# Side-chain substitutions in a minibinder against a thioesterase domain-containing protein

The target was a thioesterase domain-containing protein: MTNPIPSPKTTRHLQDMEKMLRGELPPPPIARLLGLLLTSVEPSRVVMELDASARHANPMGTLHGGVICDLADLAMGAAMSTTLEDEESFTTLDLTTKFLKPIWNARLRATGRVVKRTRTLGLIECEVEDDKGSLVAKVFSSCMVLRGDEARGR

The starting design was a 69-residue minibinder: SEVERLQAEAGDLERQMASVERQIEELDDGDERVVAMLIAQLDGIFAVWTRTMDELKAAEARAAAASGQ

Predicted complex (target, then binder):
């Protein structure tokens, strides 16, 4: 009964994400630097993962909150991108994060999901979980869809 | 107890957030003003939930310290 976006016509956004899933295109530089991996792409829903280790740690030895934010932001941006036509882009209006537990060494999974996309607005959420399914962070973001000359500069 | 009270408050806020998300998901795509208003409502609930979760973590720490854990 649920009818998610049918197997959509291929866009440049989707082609690039599929290539990244298959290892045929490198991820964005920040994702490569931090070791963030795209592991699932579905319409409006993208999963990214990170094996958190000492190289991501703050001085106290726990995972730096900025890395969690980068992981979530990339997952949400990728999820939003699955809703875009070739001529569209988006810009983030806000991103609000609540960190729920510290992490040392753990595999993290960030699930970005587009809650709603209108003609000009998107609401995206992301939950970051550890390998036991425990919630590490919860994130909301809203964005604006850009078209034409505004999209080309993005 | 303080922990139990805060857990109940957090659960209620989580249900409120889920309810607003369903309202957003169910709206006609053409009413962007209503979507924007509901997003602002969601942001407000999320802010309160965030503060409640901070209080809960602090209360849990106090309870653990009192029990010798």
């Amino acid at each position: 009964m649920t009818n998610p976006i049918p197997s959509p016509k291929t866009t440049r956004h989707l082609q690039d994400m599929e290539k990244m899933l298959r290892g045929e295109l490198p991820p964005p530089p920040i994702a490569r630097l931090l070791g963030l991996l795209l592991t699932s792409v579905e319409p409006s829903r993208v999963v990214m993962e990170l094996d958190a280790s000492a190289r991501h740690a703050n001085p106290m030895g726990t995972l730096h909150g900025g890395v969690i934010c980068d992981l979530a932001d990339l997952a949400m941006g990728a999820a939003m991108s699955t809703t875009l036509e070739d001529e569209e882009s988006f810009t983030t209006l806000d991103l609000t994060t609540k960190f729920l537990k510290p992490i040392w060494n753990a595999r993290l999974r960030a699930t970005g999901r587009v809650v709603k996309r209108t003609r000009t607005l998107g609401l995206i959420e992301c939950e970051v979980e550890d390998d036991k399914g425990s919630l590490v962070a919860k994130v909301f973001s809203s964005c604006m869809v850009l078209r034409g000359d505004e999209a080309r500069g993005r | 107890s303080e922990v139990e009270r805060l857990q109940a408050e957090a659960g209620d806020l989580e249900r409120q957030m889920a309810s607003v998300e369903r309202q957003i998901e169910e709206l006609d795509d053409g009413d962007e003003r209503v979507v924007a208003m509901l997003i602002a409502q969601l942001d407000g609930i999320f802010a309160v939930w965030t503060r409640t979760m901070d209080e809960l973590k602090a209360a849990e720490a106090r309870a653990a310290a009192a029990s010798g854990q």

The site lay across the target's β-strands, where L123 and F140 formed a hydrophobic patch among charged residues, including D94, K98, R113, K116 and E125. Target loops contributed L100 and the stretch from T118 to T120. The binder presented two helices and their connecting loop to this surface. All structures and outcomes described here were computed, not measured. Each design was made from, and compared with, the best design so far.

## 1. M17D/L27W

In the binder, M17 of helix 1 grazed target K138 and F140, while loop residue L27 formed a backbone hydrogen bond with target K116. The M17D/L27W design ranked far worse and could not be placed reliably on the target. A charge near the hydrophobic patch or a bulky ring in the loop could have been responsible.

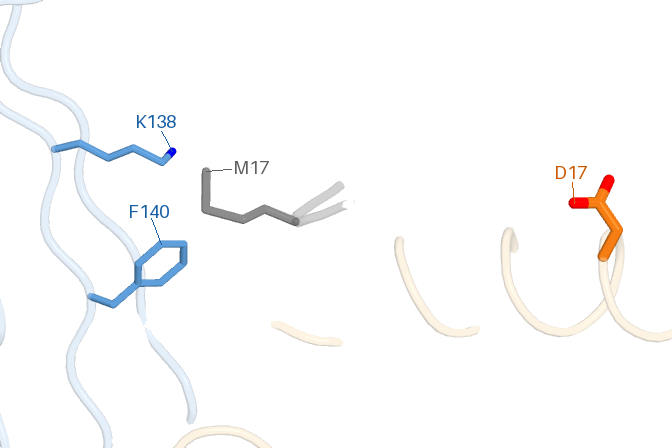
M17D overlaid on the earlier pose near target K138 and F140, with the old side chain gray, the new one orange and target residues blue. In every panel, a dashed line is a polar contact in that particular model; the text goes by what most predictions agree on, which may be fewer bonds.

## 2. D54F

D54F removed the helix 2 carboxylate that formed a salt bridge with target K98. The design scored level with the start and was not kept. F54 found no stable partner, and a few contacts shifted elsewhere, suggesting that this salt bridge was dispensable.

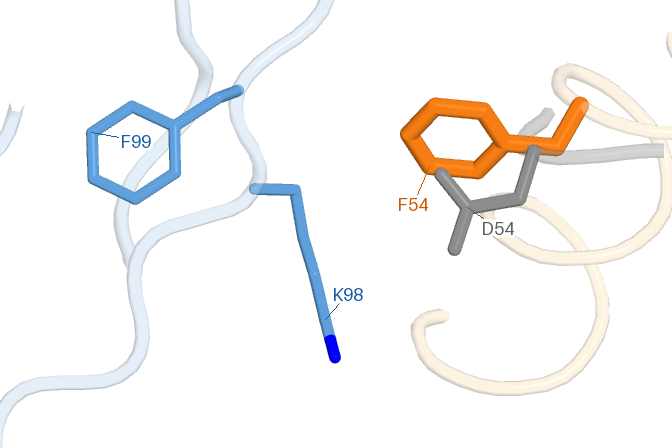
D54F beside target K98 and F99.

## 3. A36L/F46Y

In helix 2, A36 lightly touched target L121, and F46 lay against target T96, K98, K138 and F140. With A36L/F46Y, the binder was predicted to bind worse. No dependable pose emerged. The tyrosine hydroxyl may have been costly to bury, or the leucine too large for its space.

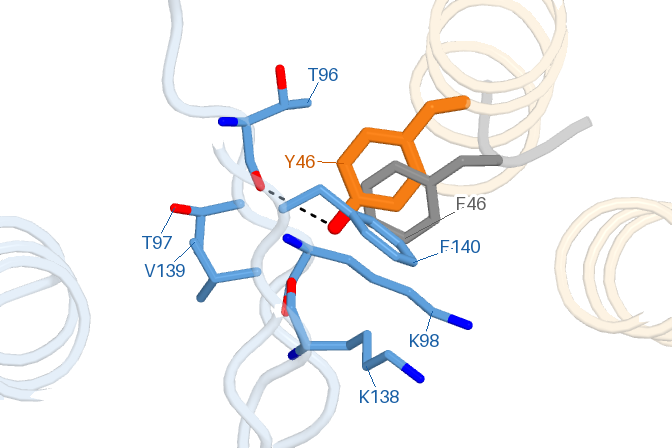
F46Y among target T96, K98, K138 and F140.

## 4. D29Q

D29Q placed a neutral amide in the binder's loop, where aspartate had formed a salt bridge with target K116. It scored far below the start, and its position on the target was uncertain. The charge pair may have mattered in this version of the interface, or aspartate may have helped shape the loop.

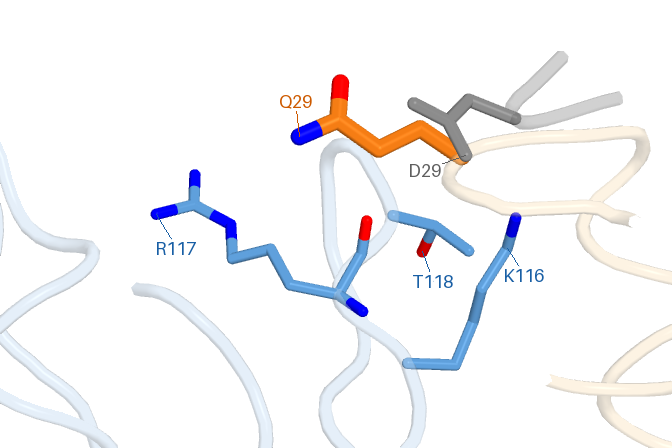
D29Q overlaid on the earlier pose, with target K116, R117 and T118.

## 5. E32G/F46L

Binder E32 hydrogen-bonded to target T118 and T120, while F46 covered the strands around target F140. E32G/F46L ranked far worse, yielding no trustworthy pose. Glycine removed a polar side chain and leucine reduced the packing surface, so either substitution could have loosened an anchor.

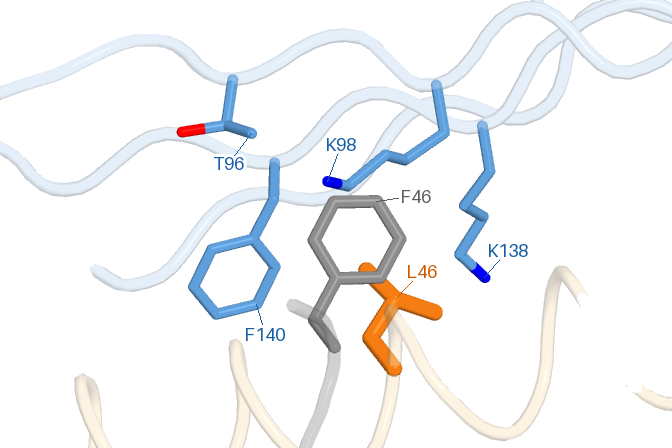
F46L with target T96, K98, K138 and F140.

## 6. L27F

L27F altered only the loop residue whose backbone bonded to target K116. Predicted binding was far worse, and the complex was poorly defined. Because the original contact did not involve the leucine side chain, the aromatic ring probably disturbed the loop's shape, as tryptophan may have done in design 1.

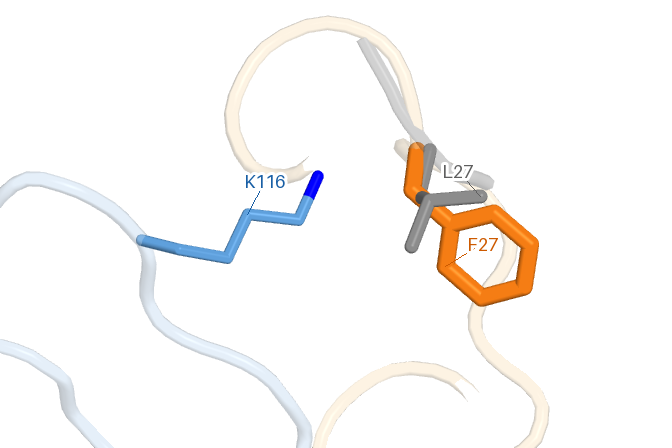
L27F overlaid on the earlier pose beside target K116.

## 7. I24W

I24, in helix 1, rested against target K116 and L123. The I24W design scored far below the start. It gave no reliable pose to inspect, but a large indole plausibly did not fit the space that isoleucine had filled.

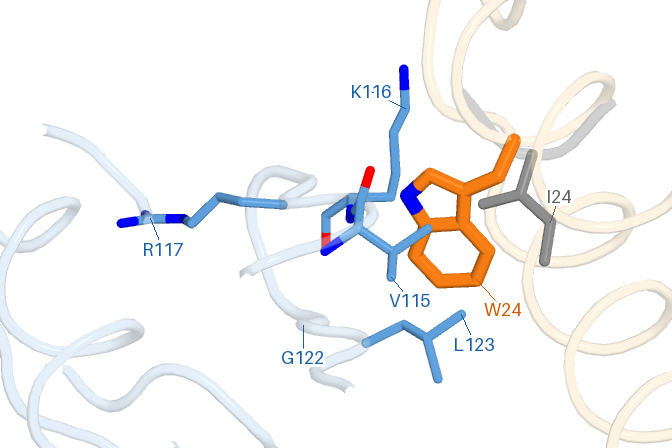
I24W overlaid on the earlier pose near target V115, K116 and L123.

## 8. E21W/E32I

Binder E21 paired with target R113, touched F140 and lay near the like-charged E125, while binder E32 held the target loop at T118 and T120. E21W/E32I was predicted to bind far worse, with no settled placement. Both substitutions put hydrophobic groups against polar partners, a likely cost that could not be divided between them.

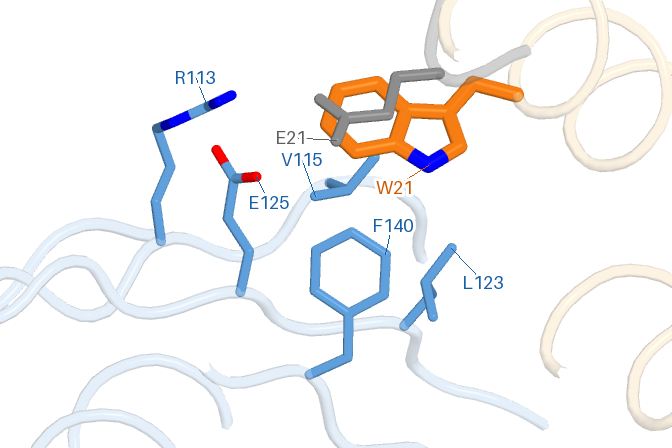
E21W with target R113, V115, E125 and F140.

## 9. D43F

D43, in helix 2, sat close to another negative charge, target D94. D43F ranked far better and became the best design so far. The new ring packed against target L123, F140 and S142, and binder E21 gained contact with target V115. The substitution probably both relieved repulsion and covered more of the hydrophobic patch.

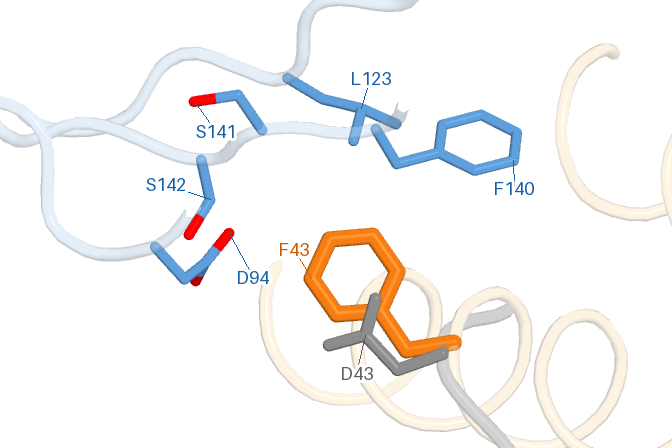
D43F among target D94, L123, F140 and S142.

## 10. E21K/T50K

Binder E21 bridged to target R113 and touched V115 but remained near E125, while binder T50 leaned on target K98. E21K/T50K scored above design 9 and was carried forward. K21 formed a salt bridge with target E125 and packed against F140, although it now approached the positive R113 and K138. Binder K50 kept the contact with target K98 and hydrogen-bonded to T96, while F43 lost touch with target S142. Either lysine's new polar contact could explain the gain.

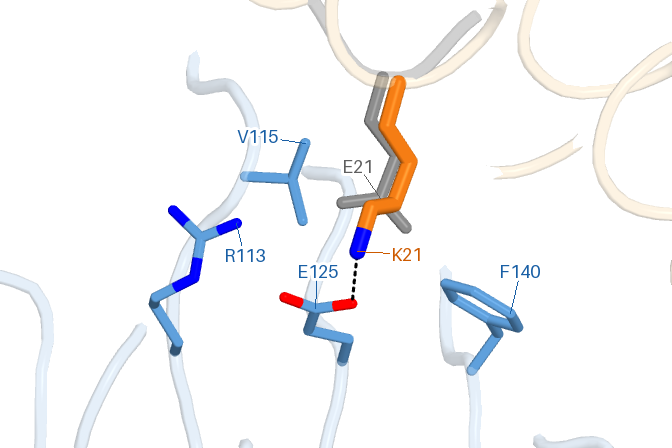
E21K with target R113, V115, E125 and F140.

## 11. D29L/M53Y

By this stage, binder D29 only brushed target K116, R117 and T118, while M53 of helix 2 contacted target L100. D29L/M53Y left the ranking essentially unchanged and was not retained. L29 remained marginal, whereas Y53 packed against target K98 and L100 and hydrogen-bonded to the L100 backbone. The contrast with D29Q may reflect the absence of a steady salt bridge to lose, or compensation by the tyrosine.

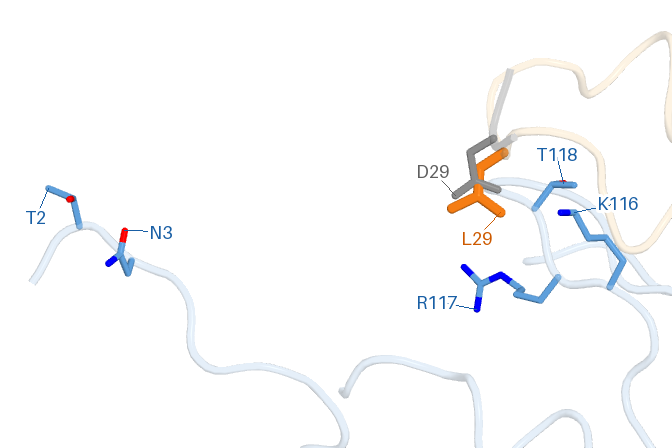
D29L near target K116, R117 and T118.

## 12. V35I

V35I lengthened a helix 2 side chain that rested on target T118. The design ranked about the same as design 10, which stayed in place. I35 only skimmed target K116 and T118, while binder F43 gained contact with target D94, S141 and S142. The extra carbon apparently offered no net benefit.

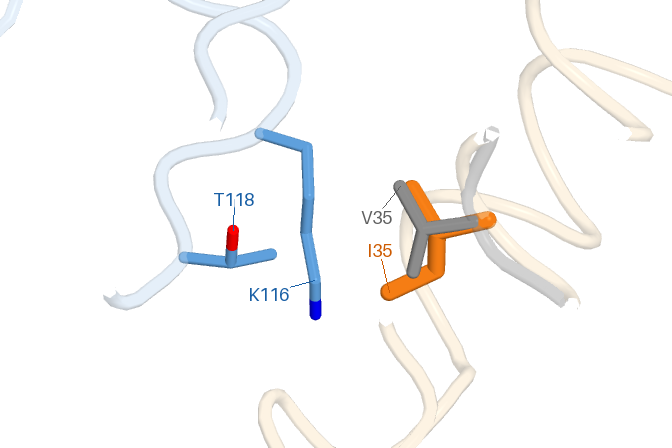
V35I beside target K116 and T118.

## 13. I24E/D54W

Binder I24 packed against target K116 and L123, and D54 paired with target K98. I24E/D54W scored far below the best design so far and lacked a credible pose. Since position 54 had tolerated phenylalanine, a charge buried at position 24 was the likelier cause, though it was not tested alone.

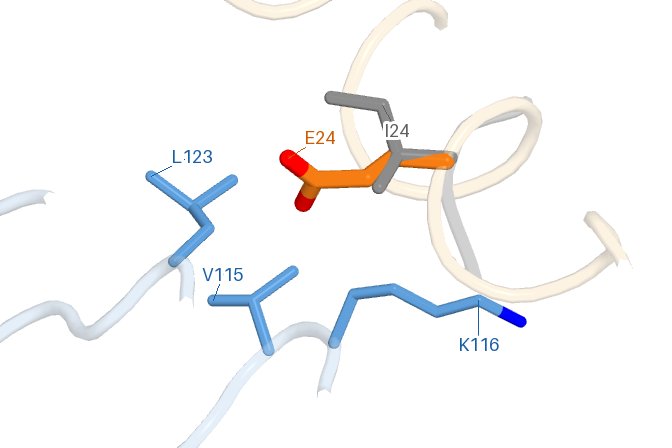
I24E overlaid on the earlier pose, with target V115, K116 and L123.

## 14. D29P/E32Q

Binder D29 lay loosely against target K116 to T118, and E32 hydrogen-bonded to target T118 and T120. The D29P/E32Q design was predicted to bind far worse. Yet Q32 preserved those hydrogen bonds, and P29 stayed peripheral. Farther away, F43 lost contact with target L123, and M53 with target L100. The local contacts did not explain the drop, which might reflect a loop constrained by proline or the loss of negative charge.

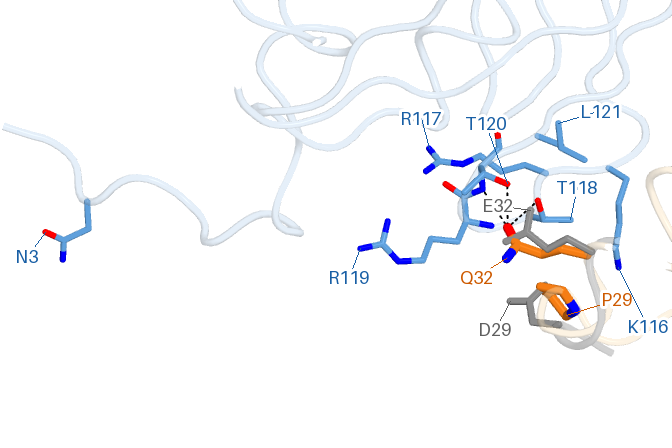
D29P/E32Q alongside target residues K116 to L121.

## 15. L27T/A47E

Binder L27 made its backbone hydrogen bond to target K116, whereas A47 of helix 2 had no consistent contact. L27T/A47E ranked better and replaced design 10 as the best design so far. T27 kept the backbone bond, and E47 hydrogen-bonded to target T96. Target K116 also gained a backbone bond from binder I24 and packing from V35. A compact threonine may have let the loop settle where aromatic rings could not, but E47 could equally have supplied the gain.

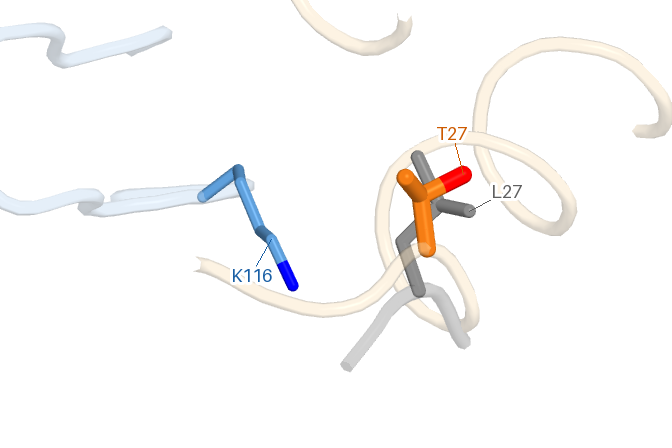
L27T beside target K116.

## 16. K21N/E25Y

In helix 1, K21 paired with target E125 and touched F140, while E25 paired with target R113, touched V115 and made a backbone bond to K116. K21N/E25Y scored below design 15. N21 made only glancing contacts, Y25 retained just the backbone bond, and binder I24 lost its own bond to target K116. Giving up the salt bridges and their associated packing was the probable cost.

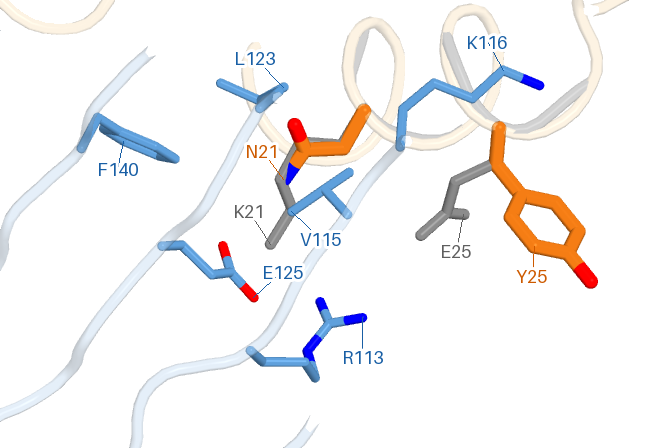
K21N/E25Y with target R113, V115, K116, E125 and F140.

## 17. E32M

E32M exchanged the glutamate that hydrogen-bonded to target T118 and T120 for a nonpolar side chain of similar length. The design ranked worse. M32 merely rested against target T120, and target K116 lost its backbone bond with I24 and its packing with V35. This single substitution suggested that position 32 needed polar chemistry as well as reach.

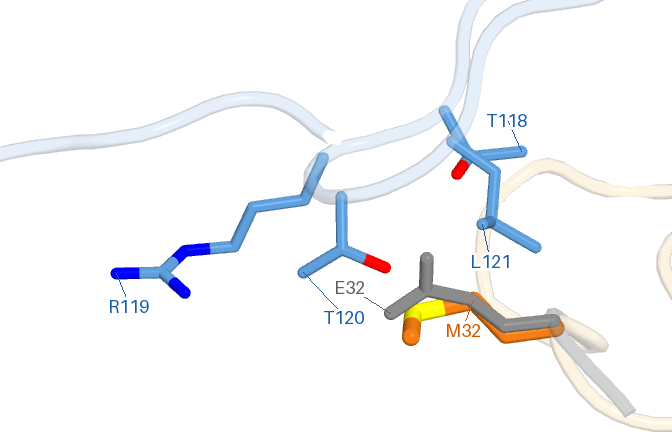
E32M with target T118, R119, T120 and L121.

## The final design and the preferences of the site

Design 15 was best overall, carrying E21K/L27T/D43F/A47E/T50K and ranking far better than the start, with a confidently predicted interface: SEVERLQAEAGDLERQMASVKRQIEETDDGDERVVAMLIAQLFGIFEVWKRTMDELKAAEARAAAASGQ

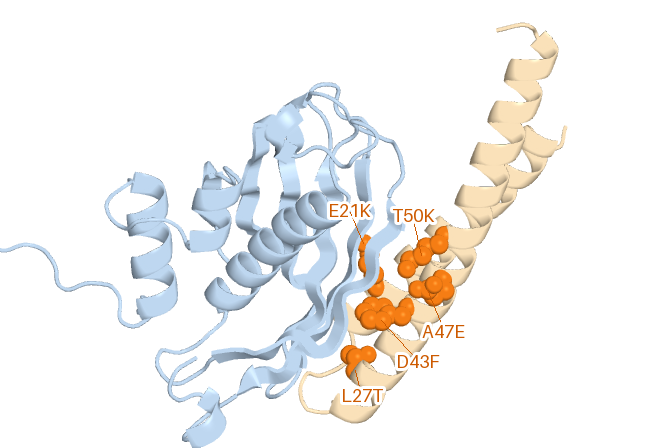
The final complex, with the target pale blue, the binder pale orange and side chains that differ from the start as orange spheres.

The predictions favored a hydrophobic center, with binder I24, I39, L42, F43 and F46 covering the region around target L123 and F140. The clearest gain came from phenylalanine at position 43, in place of an acid near target D94. Positions 24 and 46 fared best as isoleucine and phenylalanine, although 46 was never varied alone. Binder W49 and M53 extended the packing to target L100.

Around this center, the predictions favored matched polar partners: E32 for target T118 and T120, K21 for target E125, E25 for target R113, and E47 and K50 for target T96. Apart from E32, support for these came only from paired substitutions. The binder's loop did best with a nonaromatic residue at 27 and its backbone bonded to target K116. Aspartate, which again paired with K116 in the final model, was the safest choice at 29, while positions 35 and 54 each tolerated a substitution. Aromatic rings at 27, bulk or charge at 24, and replacement of E32 all featured in designs predicted to bind worse, and were the main changes to avoid.